The target is the chromosome partitioning protein ParA from Chloroflexota.

Target sequence: MAQIVTIINFKGGVGKTVTSIELATSLARHFGRKTLLIDLDPQASASFYVMEQDHWKMWKNLRGTSANLFEKRDRSFPIHNAIVPDVLQGKAPVIGFDILPSDPNLIDVDLSLADFFGYTILQHYLDELQNDYDYIICDCPPNFNPVTKNSLWASDAYLIPTVPDFLSTYGIGLLQRAVKKLFPAANQQQRFNGPTLVGIVLTRIKQTNLSSTYSDKVIKDYPNQVFTRTISDSVKVAEAADNRLPISAISKPREKEAELQEQFKELAGEFIQRMQNLHLYQ

Starting minibinder sequence: MDPLEKSMEKLLKAIDENIDSPIPVTKEELKEILSPLTKEQAKKLAKLYNNLFDGYEEEFEEIIEEVF

Structure prediction before any mutation:
Amino acid sequence: MAQIVTIINFKGGVGKTVTSIELATSLARHFGRKTLLIDLDPQASASFYVMEQDHWKMWKNLRGTSANLFEKRDRSFPIHNAIVPDVLQGKAPVIGFDILPSDPNLIDVDLSLADFFGYTILQHYLDELQNDYDYIICDCPPNFNPVTKNSLWASDAYLIPTVPDFLSTYGIGLLQRAVKKLFPAANQQQRFNGPTLVGIVLTRIKQTNLSSTYSDKVIKDYPNQVFTRTISDSVKVAEAADNRLPISAISKPREKEAELQEQFKELAGEFIQRMQNLHLYQ
Amino acid sequence: MDPLEKSMEKLLKAIDENIDSPIPVTKEELKEILSPLTKEQAKKLAKLYNNLFDGYEEEFEEIIEEVF
């Protein structure tokens, strides 16, 4: 049965898409876990990270995108047809990483439909995929729109990639309260209290005293909720995005790439452990 | 205590006390929470709040101008 995780933060520029992509790649390549990444961000950054634009355009026109999930009241879109299997095969020997790509038109999709079913549209479609994947990762935009609420409603857990800065501790606290508010006390009597926070990933870490100070405050204020593995700030991440090849997919990584690949592998290993612990207590 | 820490604690407390309300923080409470801050800090906090909670999406700039 698939475990479903929303990747979310309260602002852009926090390494959310890099975290989503590298986690999915590493789970598939290094841990043999069949993983679906659902791109729900209208920016489509995750989609363009792993798909050439001509391939994406053809796929959108012939098969579909995540925007199609929110188009029809009868919820009849054939989601399996729109999933790109083994999306990195052909660039790297990575098997088991599938993507449902996003579409910039997701902003213009009928959001009244997303509200009409009480944020259960995505859940309806993901129920069809429960036996097909070990993990389903949803990459959300940095706000609480109806699509993001659909993702949280469908998820077992959520994960917060965070650049440590002045606002990090407070923003995390506000985000947790926003998630809690989405699942009011009446739903607690219905056995579903919403997704559990699997953890906070400190991203884009710089070797500066200020970065260390903000990181330490997040760790102190959220004990046991911060992932042990942090992700370094590096131009190699931007270069990987330009090449449309995740660092975790590189066969012969150079020194800096090898260091980052090890960081992402350790992140994925810790993610598996934390998700297993959530399963044992549920 | 740092004015920003006080404002953040007050905001979190107001949300916690009214978590089931459609709008957990009143406009007047938000103005009071923002008033001890610099204008730059207040803009950042109000934007963060607006990204996560319903209520003042259209009034955001007016609230900041009224406080500062």

Every structure and every effect on binding described here comes from computation, not from experiment.

## Mutant 1: positions 16, 22 and 48

The binder's Asp16 and Pro22 both go to Trp, and Leu48 to Met. Asp16, in helix 1, forms a salt bridge with target Arg177, loop residue Pro22 grazes target Lys181, and Leu48, in helix 3, rests against target Phe10, Gly171 and Leu174. The mutant ranks far worse than the starting design. It cannot be placed reliably on the target. Losing a charge pair while adding two bulky rings may be responsible, but the effects cannot be separated.

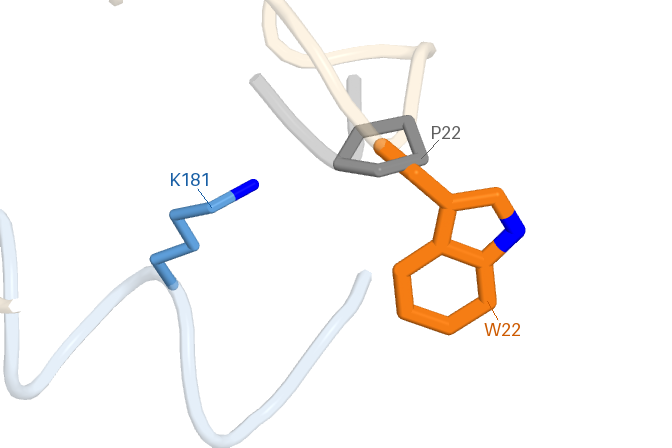
Pro22 to Trp near target Lys181, overlaid on the starting pose, with the old side chain gray, the new one orange and target residues blue. Throughout, dashed lines are the polar contacts of just the one model drawn; the text goes by what most predictions agree on, which may be fewer bonds.

## Mutant 2: position 15

Binder Ile15, which lies against target Arg177 from helix 1, goes to Arg. This is expected to reduce affinity sharply. No dependable pose emerges, plausibly because a positive charge replaces a nonpolar contact beside the target's own arginine.

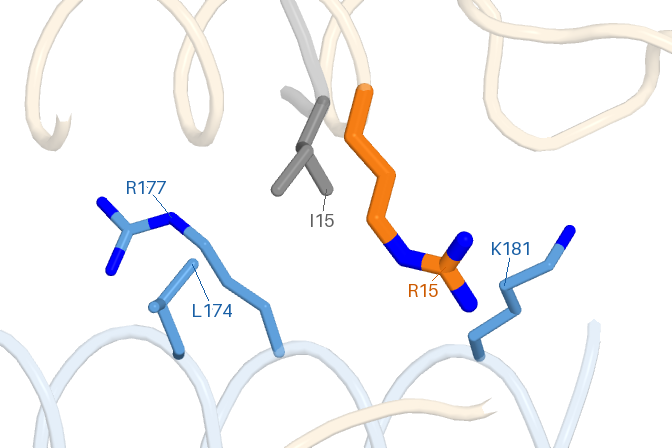
Ile15 to Arg, overlaid on the starting pose, with target Leu174, Arg177 and Lys181.

## Mutant 3: positions 8, 16 and 52

Binder Met8 and Asp16 both go to Glu, and Leu52 to Phe. Met8, in helix 1, touches target Tyr170, Asp16 pairs with Arg177, and Leu52, in helix 3, sits among target Phe144, Leu174, Leu175 and Ala178. The combination is predicted to be very harmful. The binding pose is again uncertain. A charge on a nonpolar face or crowding at position 52 could be the cause, and the starting design remains the running best.

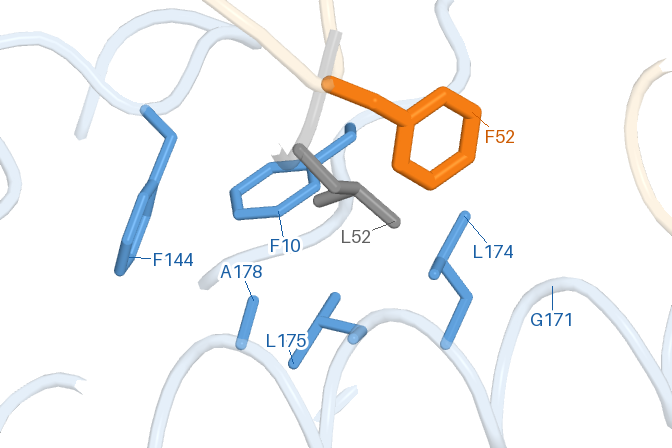
Leu52 to Phe, with target Phe10, Phe144, Gly171, Leu174, Leu175 and Ala178.

## Mutant 4: positions 5 and 52

Binder Glu5 goes to Asp and Leu52 to Ala. Glu5, in helix 1, only brushes target Tyr170 and Lys217, while Leu52 occupies the nonpolar patch around target Leu174. The pair ranks better and becomes the running best.

Asp5 packs against Tyr170, hydrogen-bonds to it and forms a salt bridge with Lys217. Ala52 touches target Phe10 and Leu174, and binder Leu48 trades those two partners for Leu167 and Tyr170. The shorter acid may place its charge better, and the alanine may let helix 3 settle differently, but neither is tested alone.

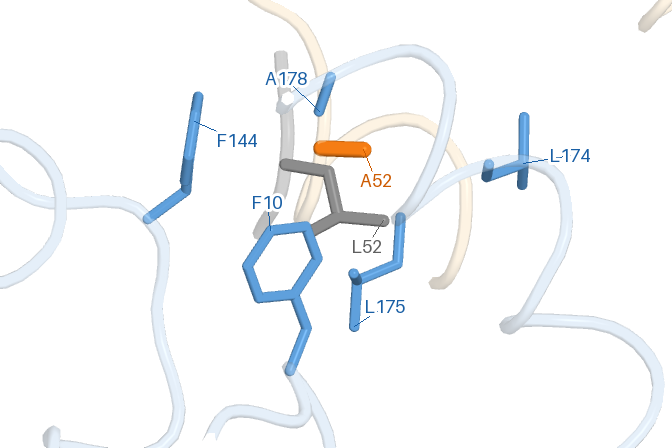
Leu52 to Ala, with target Phe10, Phe144, Leu174, Leu175 and Ala178.

## Mutant 5: positions 12, 21 and 49

Binder Leu12 goes to Phe, Ser21 to Gly and Tyr49 to Phe. Leu12, in helix 1, contacts target Gly173, Leu174 and Arg177. Ser21, in a loop, makes a backbone hydrogen bond to target Lys181, and Tyr49, in helix 3, skims Leu174. Together the mutations are expected to enhance affinity, and all three are carried forward.

Phe12 keeps the leucine's partners and adds Tyr170, while Gly21 and Phe49 contact the target much as their predecessors do. Binder Asn18 and Asp20 gain hydrogen bonds, though Asp5 loses its salt bridge. A flat ring probably suits the space left open by target Gly173, but the gain belongs to the set.

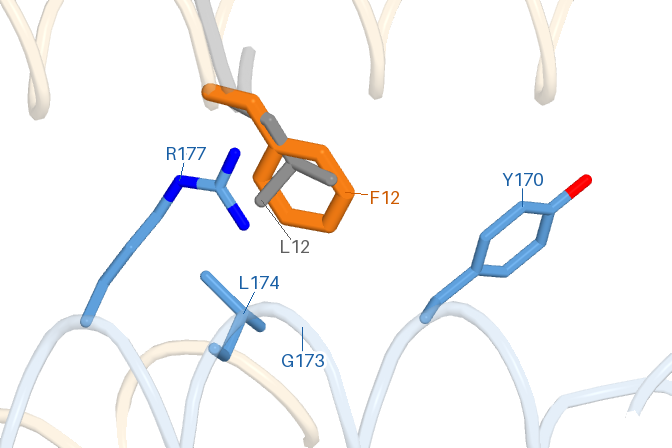
Leu12 to Phe, with target Tyr170, Gly173, Leu174 and Arg177.

## Mutant 6: position 12

Binder Phe12, spanning target Tyr170, Gly173, Leu174 and Arg177, goes to Val. The mutant ranks far below the running best. Val12 reaches only Arg177, suggesting that a short, branched side chain cannot cover this stretch of the target helix.

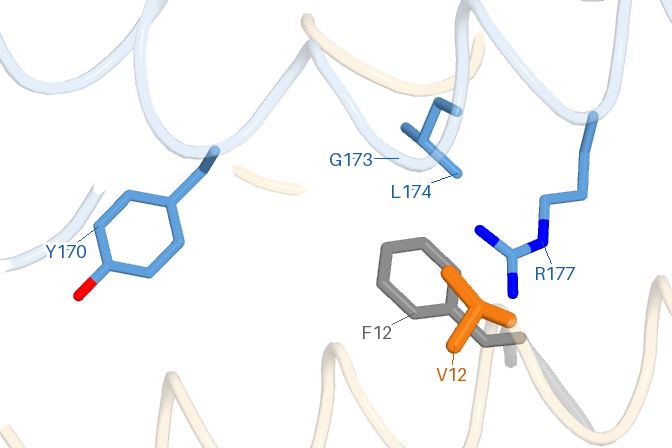
Phe12 to Val, with target Tyr170, Gly173, Leu174 and Arg177.

## Mutant 7: position 51

Binder Asn51 goes to Ile. The asparagine, in helix 3, rests on Phe10 in a target loop. The mutation is predicted to be harmful. Ile51 still touches Phe10, while binder Phe12 loses Tyr170. The local contacts explain little, although isoleucine cannot make the hydrogen bond to the Phe10 backbone that Asn51 makes in the starting design.

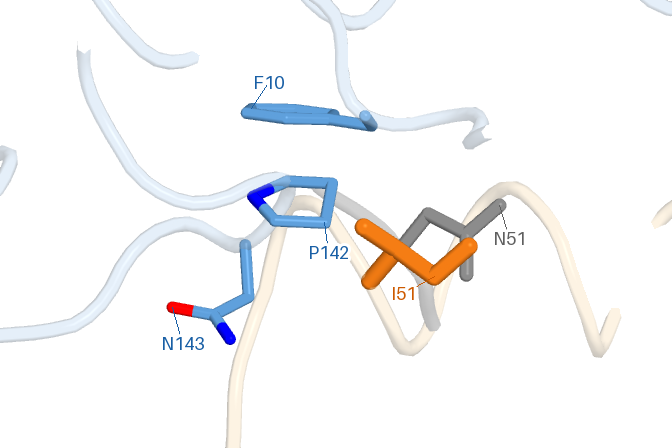
Asn51 to Ile, with target Phe10, Pro142 and Asn143.

## Mutant 8: positions 16, 24 and 54

Binder Asp16 goes to Glu, Pro24 to Leu and Asp54 to Tyr. Asp16 pairs with target Arg177, and of the two loop residues, Pro24 lies against target Lys181 and Asp54 grazes target Phe144. A large reduction in affinity is expected.

Glu16 keeps the salt bridge and Leu24 keeps the lysine contact, but Tyr54 finds no lasting partner. Binder Met8, Ile19 and Asp20 lose their packing against Leu174, Lys180 and Pro184, respectively. Removing the proline may loosen the loop, though no single mutation can be blamed.

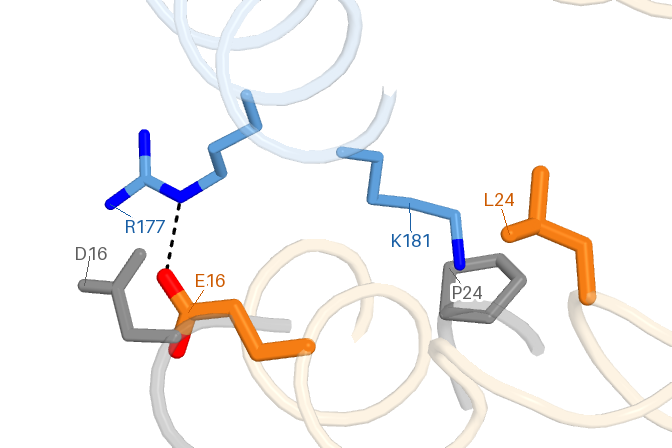
Asp16 to Glu and Pro24 to Leu, with target Arg177 and Lys181.

## Mutant 9: position 20

Binder Asp20 goes to Ser. This loop aspartate touches target Pro184 and Ala185 and hydrogen-bonds to the Ala185 backbone. The mutation is predicted to be helpful and joins the running best.

Ser20 itself only brushes Lys181 and Pro184. Elsewhere in the binder, Asp5 regains its salt bridge with Lys217, Ile23 packs against Lys181 and Gln41 reaches Phe166, while Asn18 and Ile23 lose backbone hydrogen bonds to Lys181 and Pro24 loses contact with it. The benefit may come from a resettling of the binder, since the serine's own contacts do not explain it.

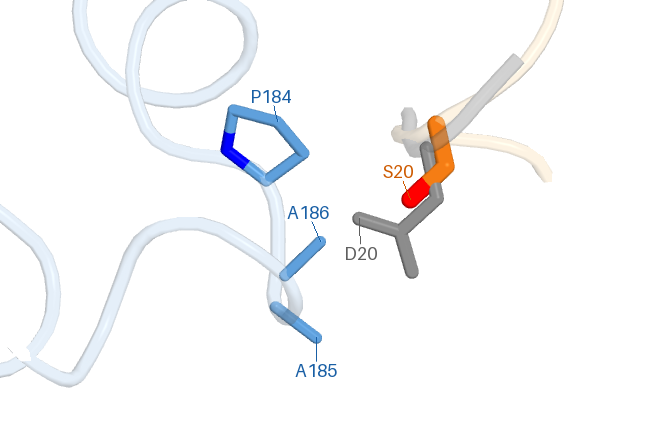
Asp20 to Ser, with target Pro184, Ala185 and Ala186.

## Mutant 10: position 44

Binder Lys44, in helix 3 and now scarcely in contact with target Leu167, goes to Asp. The charge reversal is predicted to be harmless but brings no gain, so Lys44 stays. Asp44 is just as marginal a contact, which probably explains why the charge matters little.

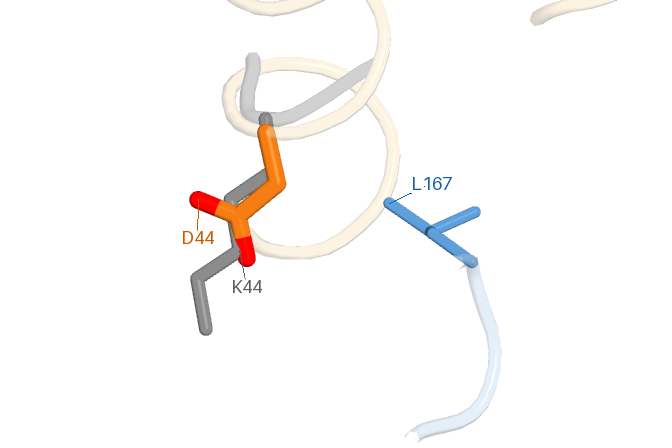
Lys44 to Asp, with target Leu167.

## Mutant 11: position 49

Binder Phe49, which in the running best packs against target Leu174, goes to Gln. This ranks far worse. Gln49 hardly reaches the leucine, and binder Met8 and Ala52 lose it too. The ring seems to organize a nonpolar cluster that a flexible, polar side chain cannot support.

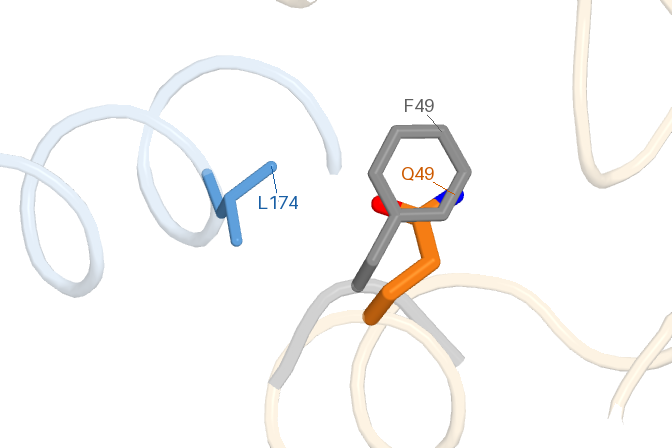
Phe49 to Gln, with target Leu174.

## Mutant 12: positions 12 and 48

Binder Phe12 goes to Ile and Leu48 to Met. Phe12 covers the target helix from Tyr170 to Arg177, and Leu48 now touches target Phe10, Lys11 and Leu167. The pair is expected to reduce affinity greatly.

Ile12 retains only Arg177, Met48 exchanges Phe10 for Gly171, and binder Ala52 loses Leu174. The resemblance to Val12 suggests that branching close to the backbone suits position 12 poorly, though the methionine may also contribute.

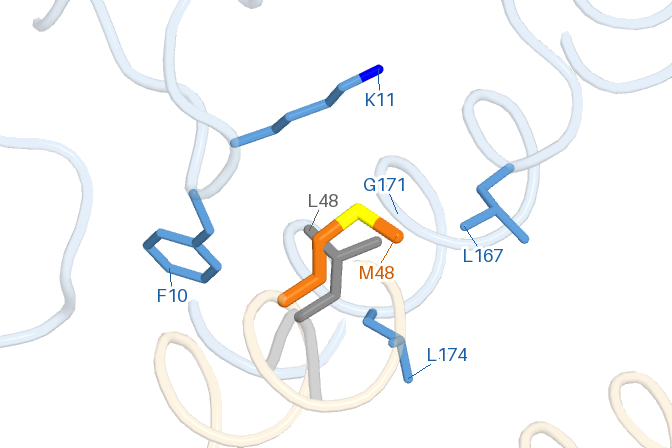
Leu48 to Met, with target Phe10, Lys11, Leu167, Gly171 and Leu174.

## Mutant 13: positions 4, 37 and 51

Binder Leu4 goes to Ile, Leu37 to Lys and Asn51 to Asp. Leu4, in helix 1, touches target Phe166 and Tyr170, and Leu37, in a loop, also touches Phe166. Asn51 here both packs against target Phe10 and hydrogen-bonds to its backbone. The set is predicted to be very harmful.

Ile4 keeps only Tyr170 and Lys37 makes no stable contact, so Phe166 loses both leucines. Asp51, which lacks an amide to donate a hydrogen bond, merely skims Phe10, Pro142 and Phe144. Any of these losses could matter.

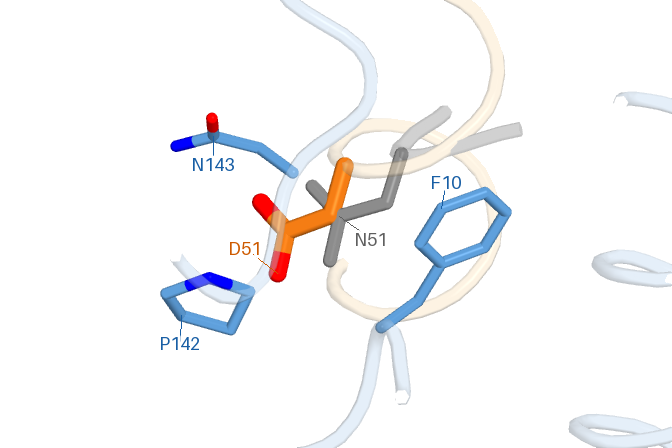
Asn51 to Asp, with target Phe10, Pro142 and Asn143.

## Mutant 14: positions 8, 48 and 49

Binder Met8 goes to Ile, Leu48 to Val and Phe49 to Leu. Met8 contacts target Tyr170 and Leu174, Leu48 contacts Phe10, Lys11 and Leu167, and Phe49 contacts Leu174. The mutant ranks far worse.

Leu49 still meets Leu174, but Ile8 keeps only Tyr170 and Val48 only Lys11. All three replacements are nonpolar, so lost reach and altered shape are the likely problems.

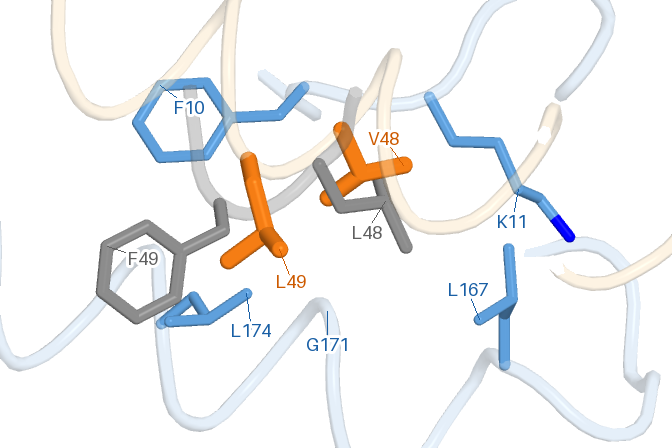
Leu48 to Val and Phe49 to Leu, with target Phe10, Lys11, Leu167, Gly171 and Leu174.

## Mutant 15: position 49

Binder Phe49, lying against target Leu174, goes to Ala. Affinity is expected to fall steeply. Ala49 makes only glancing contact, and binder Met8 again loses Leu174. Since alanine is nonpolar, this and the glutamine result together suggest that the position needs bulk as well as hydrophobicity.

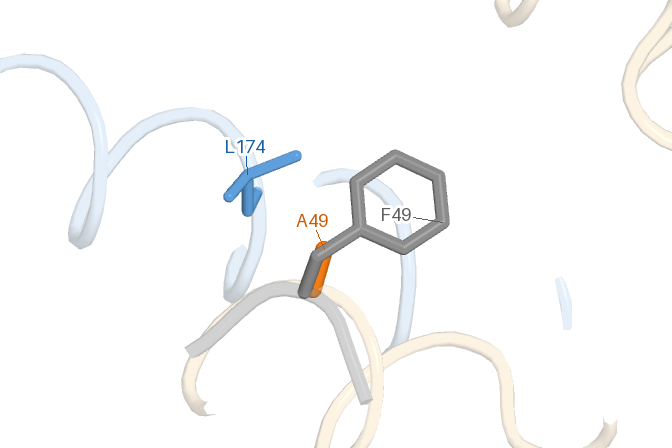
Phe49 to Ala, with target Leu174.

## Mutant 16: position 51

Binder Asn51, which touches target Phe10 and hydrogen-bonds to its backbone, goes to Tyr. The mutation is predicted to be very harmful.

Tyr51 keeps the packing but not the hydrogen bond. Binder Leu4 loses Tyr170 and Gln41 loses Phe166, although Asn18 and Ile23 regain backbone hydrogen bonds to Lys181. Taken with the isoleucine result, this suggests that the site prefers a compact amide and that a large ring shifts the binder.

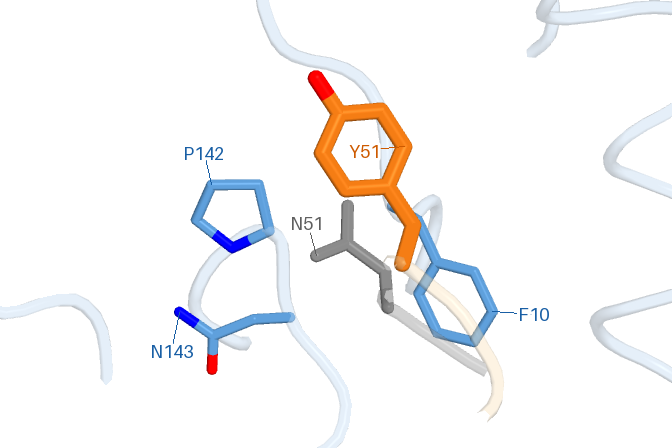
Asn51 to Tyr, with target Phe10, Pro142 and Asn143.

## What the predictions favor

The best design overall is mutant 9, which ranks far better than the start and has a confidently predicted interface. It carries Glu5 to Asp, Leu12 to Phe, Asp20 to Ser, Ser21 to Gly, Tyr49 to Phe and Leu52 to Ala.

Final sequence: MDPLDKSMEKLFKAIDENISGPIPVTKEELKEILSPLTKEQAKKLAKLFNNAFDGYEEEFEEIIEEVF

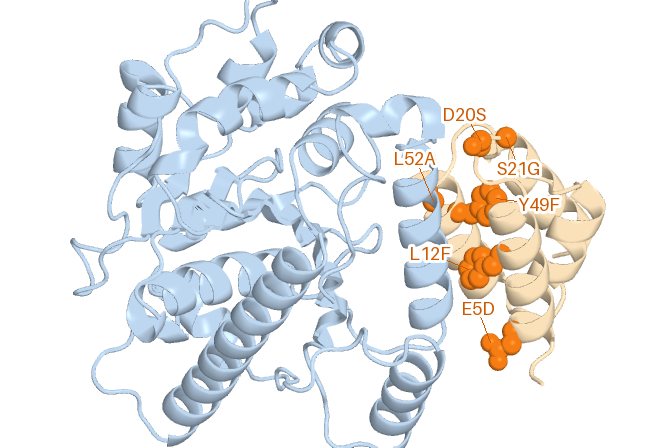
The final complex, with the target pale blue, the binder pale orange and side chains that differ from the start as orange spheres.

The predictions favor a closely fitted nonpolar face around target Tyr170 and Leu174. Single mutations point most clearly to a broad ring at binder position 12, a large nonpolar side chain at 49, a nonpolar one at 15 beside target Arg177, and asparagine at 51 against the target's Phe10 loop.

With less certainty, because they change only in combination, the predictions favor long nonpolar residues at binder positions 8 and 48, a small one at 52, and leucines at 4 and 37 against target Phe166. Around this core, binder Asp5 meets target Tyr170 and Lys217, Asp16 pairs with Arg177, and the backbone of Ile19 and Gly21 holds Lys181. Serine ranks above aspartate at binder position 20, and position 44 accepts either charge.

The changes to avoid in the binder are valine and probably isoleucine at 12, arginine at 15, small or polar residues at 49, and bulky or hydrophobic replacements at 51.